The starting design was a 63-residue, three-helix minibinder set against a PadR family transcriptional regulator.

Target sequence: MYLAKRDNGEDRWEAQLRKGALEMAILATLWQSKAYGLEIIRTLEERSQLVLAEGTIYPILSRLKEDAFLTSEWVEADAGHPRKYYALTKAGRERLQKMAEAWVDFSRNLSRLVAPVLSKKELPQ

Starting binder: SADDISWEELEDRLDAETKEEFWEALEVLQEIRDELTDGEAREEIRRAFYAMKRYFYEKIAAS

Nothing was measured in a lab: the structures were predicted, and each effect was judged from the computed interface.

The binder's first helix rested Trp7, Glu8 and Glu11 against Trp74, on a target strand. Its second helix also reached that ring, laid Trp23 on target Tyr58, Pro59 and Ser62, and paired Asp34 with target Arg42. Its third helix covered the target loop from Ala79 to Pro82. Each candidate was made from, and compared with, the best design so far, called the reference.

## Candidate 1

Glu27→Ile + Arg33→Gln was predicted to boost binding and became the reference. Glu27 had touched only target Tyr58, whereas Ile also reached Leu38 and Glu54. Gln33 stayed against target His81, giving up arginine's hydrogen bond to the Pro82 backbone but also its like-charge encounter with Arg83. Better packing and less repulsion are both plausible, though neither substitution was tested alone.

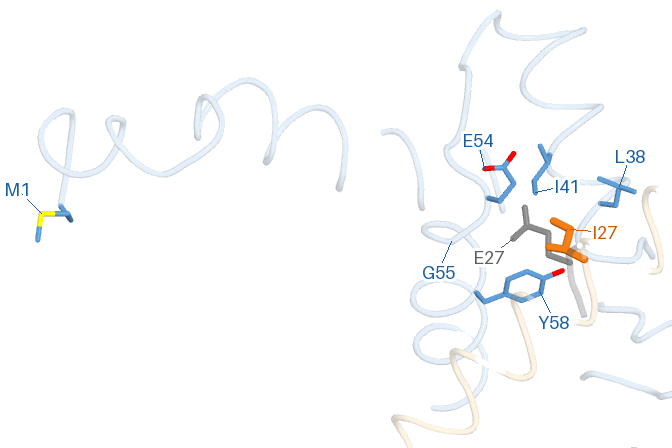
Glu27→Ile, with the old side chain gray, the new one orange, and target residues including Leu38, Glu54 and Tyr58 blue. Only one of the repeated predictions is pictured each time, with dashes for its possible hydrogen bonds; the discussion ignores those that don't recur across predictions.

## Candidate 2

With Gln30→Asp, the modelled interface improved, and the substitution was kept. Gln had hydrogen-bonded to the target's Pro82 backbone. Asp instead sat against target Tyr36 and Leu38, with a salt bridge and a backbone hydrogen bond to Arg83. A negative charge probably suited the surroundings of that arginine.

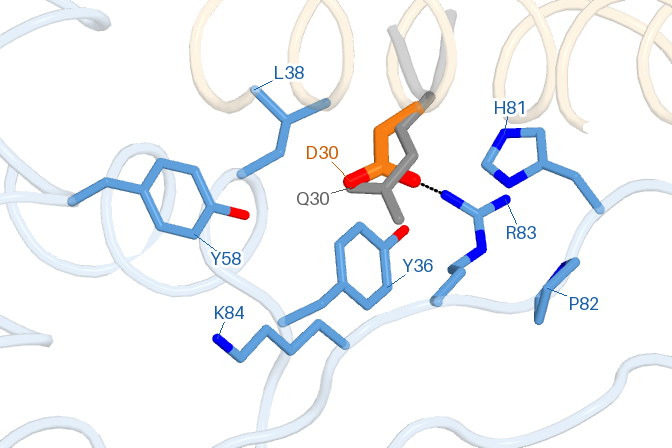
Gln30→Asp among target Tyr36, Leu38, Pro82 and Arg83.

## Candidate 3

Arg42→His on the binder left predicted binding about level, so the reference stood. His kept contact with target Ala79, added Gly80 and removed a positive charge near Arg83. That repulsion apparently cost little.

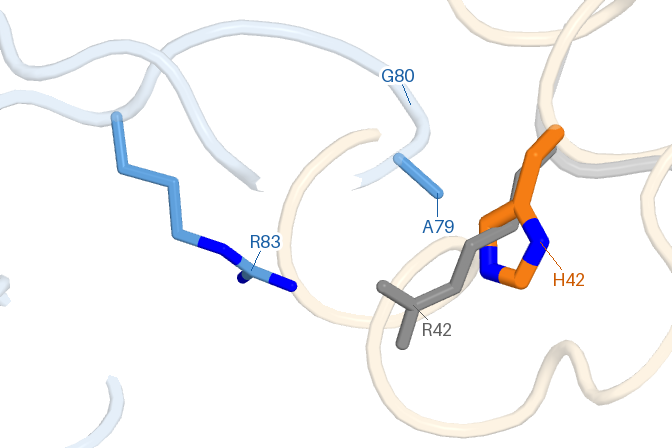
Binder Arg42→His beside target Ala79, Gly80 and Arg83.

## Candidate 4

The calculation disfavored Leu26→Tyr. Leu had touched both Tyr58 and Trp74 of the target. Tyr kept Trp74 and hydrogen-bonded to the Pro82 backbone, but left Tyr58, while binder Trp23 lost target Pro59 and Ser62. The larger ring may have disturbed the seating of the second helix.

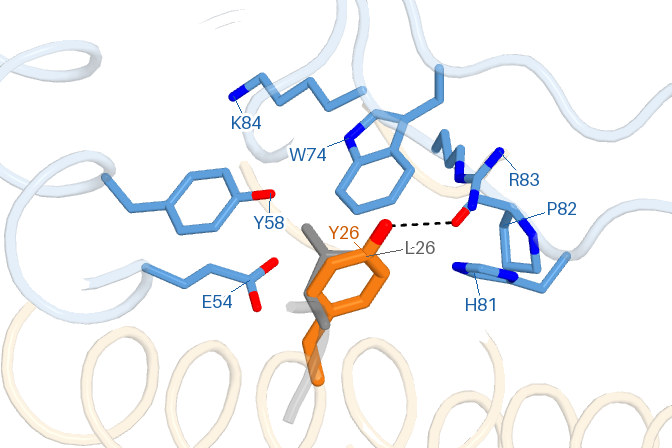
Leu26→Tyr with target Tyr58, Trp74 and Pro82.

## Candidate 5

Phe22→Met was predicted to diminish binding. Met still touched target Trp74, but the binder shifted, separating its Trp23 from target Pro59 and its Leu26 from target Tyr58. A rigid aromatic ring probably braced this region better than a flexible chain.

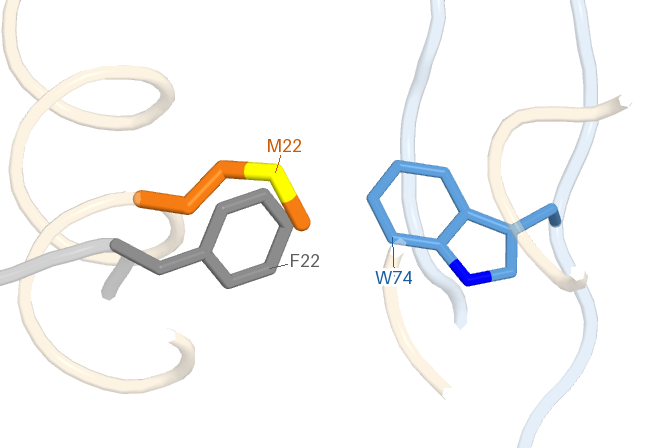
Phe22→Met next to target Trp74.

## Candidate 6

Asp30→Glu made no appreciable computed difference, and Asp stayed. Glu remained against target Tyr36 and Leu38, trading the bonds to Arg83 for a hydrogen bond to the Leu38 backbone. Either acid served, suggesting that this particular salt bridge was replaceable.

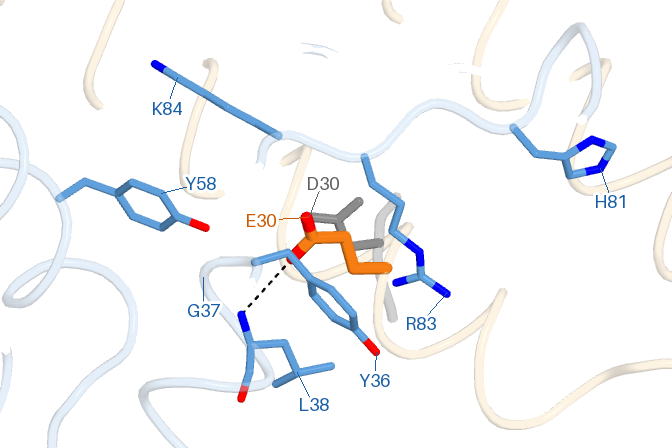
Asp30→Glu near target Tyr36, Leu38 and Arg83.

## Candidate 7

After Glu11→Val, the modelled interface deteriorated. Glu had formed a salt bridge with target Lys84, while Val made no consistent contact. Binder Glu8 took over the lysine, but binder Trp23 came away from target Pro59 and Ser62. Position 11 seemed to need the reach and charge that valine lacked.

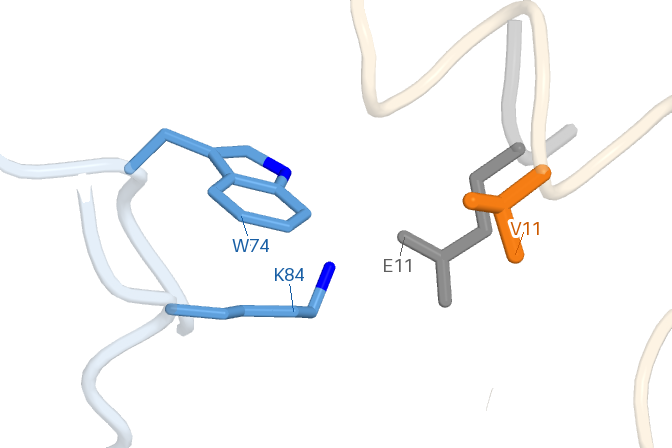
Glu11→Val with target Trp74 and Lys84.

## Candidate 8

Asp34→Thr was strongly disfavored by the calculation. Asp had hydrogen-bonded to target Tyr36 and formed salt bridges with target Arg42 and Arg83. Thr managed only a hydrogen bond to Arg83. A neutral hydroxyl cannot offset neighboring arginines as a carboxylate can, which likely explains the size of the loss.

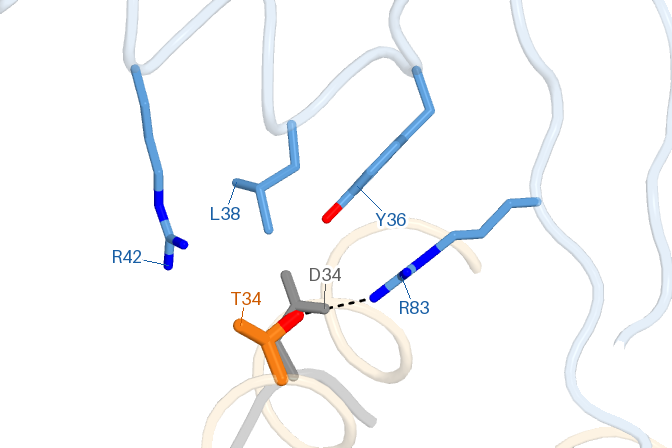
Asp34→Thr among target Tyr36, Arg42 and Arg83.

## Candidate 9

Trp7→Phe + Lys19→Arg was favored by the calculation, and both were carried forward. Phe7 kept target Trp74 and added Pro82, and binder Glu11 regained its hydrogen bond to Trp74. Position 19, in the second helix, had no lasting target contact before or after. The contacts point toward the smaller ring fitting better, but the two effects were never separated.

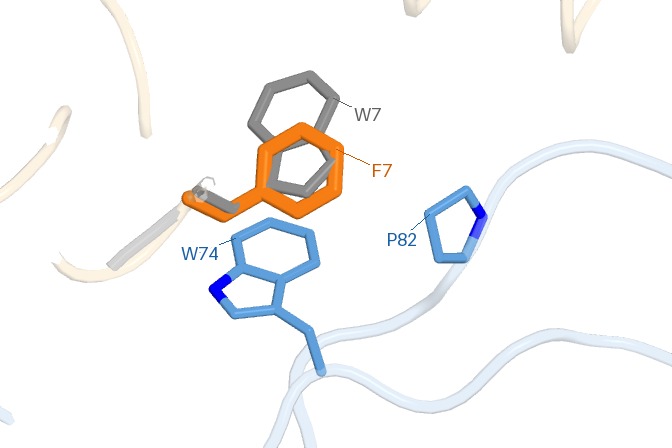
Trp7→Phe beside target Trp74 and Pro82.

## Candidate 10

Glu11→Thr + Arg46→Ile was predicted to diminish binding sharply. The binder could not be placed reliably, so its new contacts were unknown. In the reference, Glu11 had paired with target Lys84, while Arg46 had paired with target Glu76 and hydrogen-bonded to the Gly80 backbone. Removing charged anchors from both the first and third helices may have been too much.

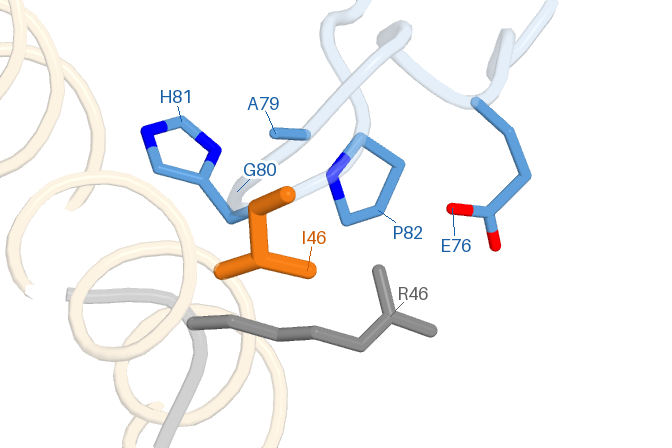
Arg46→Ile, laid onto the reference pose, with target Glu76, Gly80 and His81.

## Candidate 11

Leu29→Phe improved the modelled interface and gave a new reference. Both residues lay against target His81 and made a backbone hydrogen bond to it. Nearby, binder Asp30, Arg42 and Ile45 gained packing against target Arg83, Gly80 and His81, respectively, although the first helix lost some contacts. The aromatic ring may have settled the target loop more snugly.

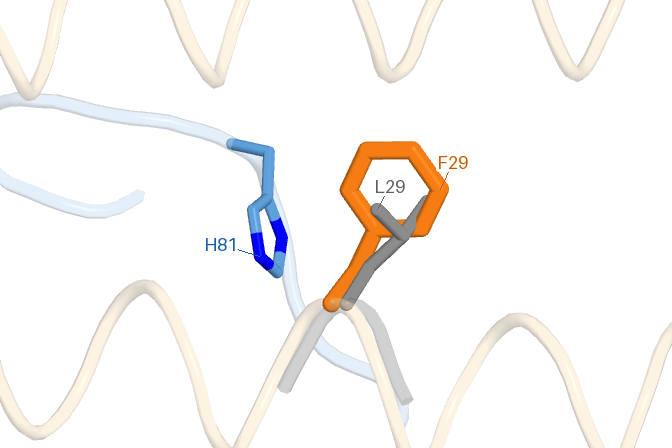
Leu29→Phe next to target His81.

## Candidate 12

With Gln33→Tyr, the modelled interface deteriorated badly. Tyr still touched target Gly80, His81 and Arg83, but hydrogen-bonded to the backbone of Ala79 instead of His81. Binder Arg42 lost its own bond to target Ala79, so the bulky ring may have competed with it for the loop.

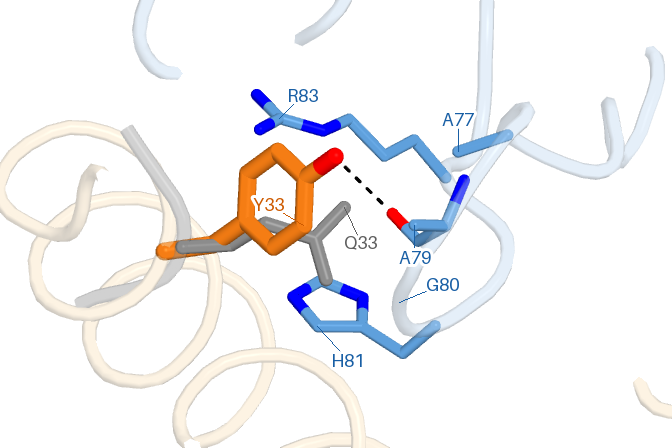
Gln33→Tyr with target Ala79, Gly80, His81 and Arg83.

## Candidate 13

Ile27→Phe was roughly neutral in the calculation and was not adopted. Phe retained isoleucine's contacts with target Leu38, Glu54 and Tyr58 and extended to Ile41. The patch had room for a ring, but the extra contact brought no evident gain.

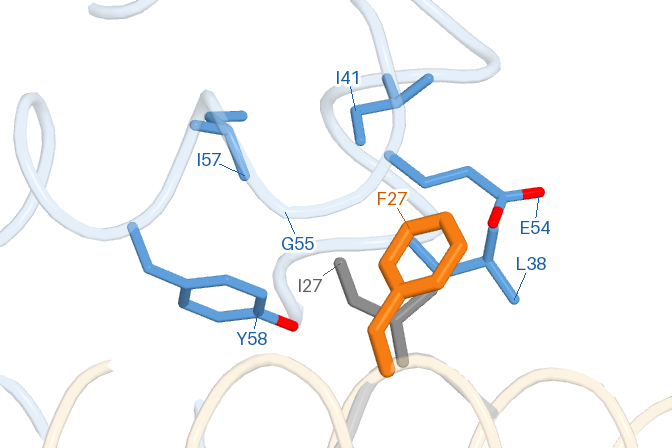
Ile27→Phe among target Leu38, Ile41, Glu54 and Tyr58.

## Candidate 14

Arg46→Asn left predicted binding essentially unchanged, and Arg remained. Asn still lay against target Gly80 and His81, without the Glu76 salt bridge or the hydrogen bond to Gly80. Those bonds therefore looked dispensable, and candidate 10 more likely suffered from Thr11, from isoleucine itself, or from the combination.

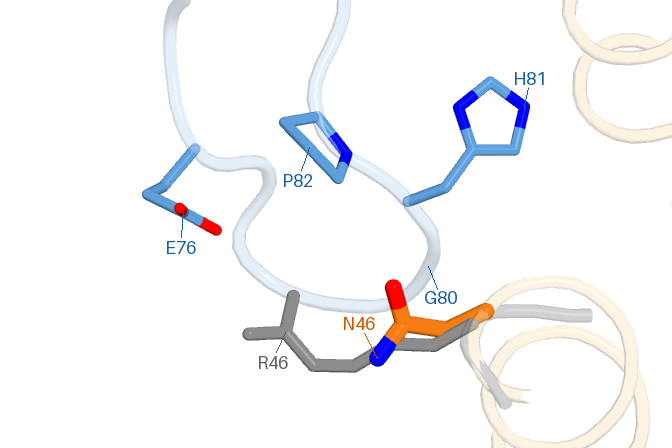
Arg46→Asn near target Glu76, Gly80 and His81.

## Candidate 15

The calculation heavily disfavored Phe29→Ile + Tyr50→Met. Ile29 kept the interactions with target His81, and Met50 still touched target Pro82, so the direct contacts did not explain the drop. Binder Asp30 did lose packing against target Leu38 and Arg83, hinting that one or both rings had supported neighboring contacts.

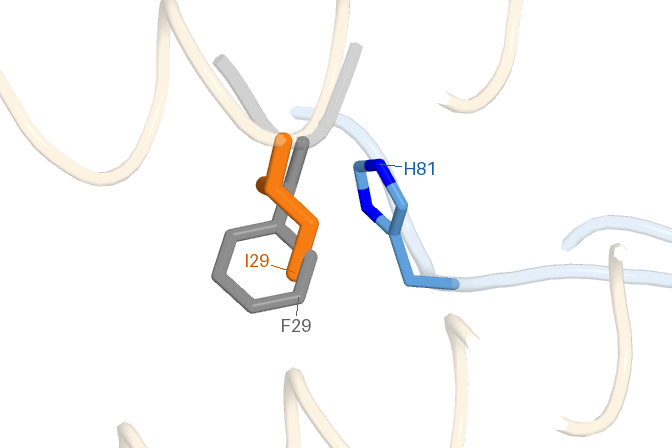
Phe29→Ile beside target His81.

## Candidate 16

Phe29→Val + Gln33→Tyr was predicted to diminish binding. Val29 touched target His81 but lost the backbone hydrogen bond. Tyr33 again bonded to target Ala79 in place of His81, and this time left Arg83. The penalty was smaller than with Tyr33 alone, perhaps because valine left more room for the ring.

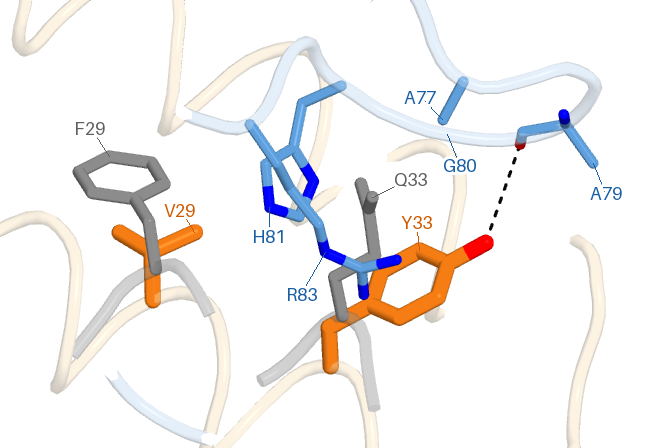
Phe29→Val + Gln33→Tyr with target Ala79, Gly80, His81 and Arg83.

## The final design and what the target wants

Candidate 11 was the overall best, with a confidently modelled interface and far better predicted binding than the start. It carried Trp7→Phe + Lys19→Arg + Glu27→Ile + Leu29→Phe + Gln30→Asp + Arg33→Gln.

Final binder: SADDISFEELEDRLDAETREEFWEALIVFDEIQDELTDGEAREEIRRAFYAMKRYFYEKIAAS

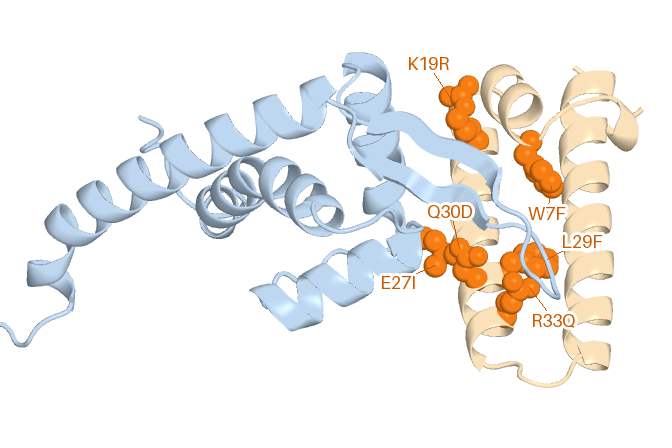
The final complex, with the target pale blue, the binder pale orange, and side chains that differ from the start as orange spheres.

The predictions favored an interface carried mainly by the binder's second helix. Its hydrophobic stretch of Phe22, Trp23, Leu26 and either Ile or Phe at 27 covered target Trp74, Tyr58 and Leu38. Acids suited the target's basic residues: Asp34 above all, against target Arg42 and Arg83, along with Asp or Glu at 30 and Glu11 facing target Lys84. At the target's His81 loop, the preferred pairing was aromatic Phe29 with slim, neutral Gln33.

Binder positions 42 and 46 were more forgiving, accepting His and Asn, respectively. The calculations argued against replacing the acids at 11 or 34 with short neutral residues, putting tyrosine at 26 or 33, or giving up the aromatic rings at 22 and 29.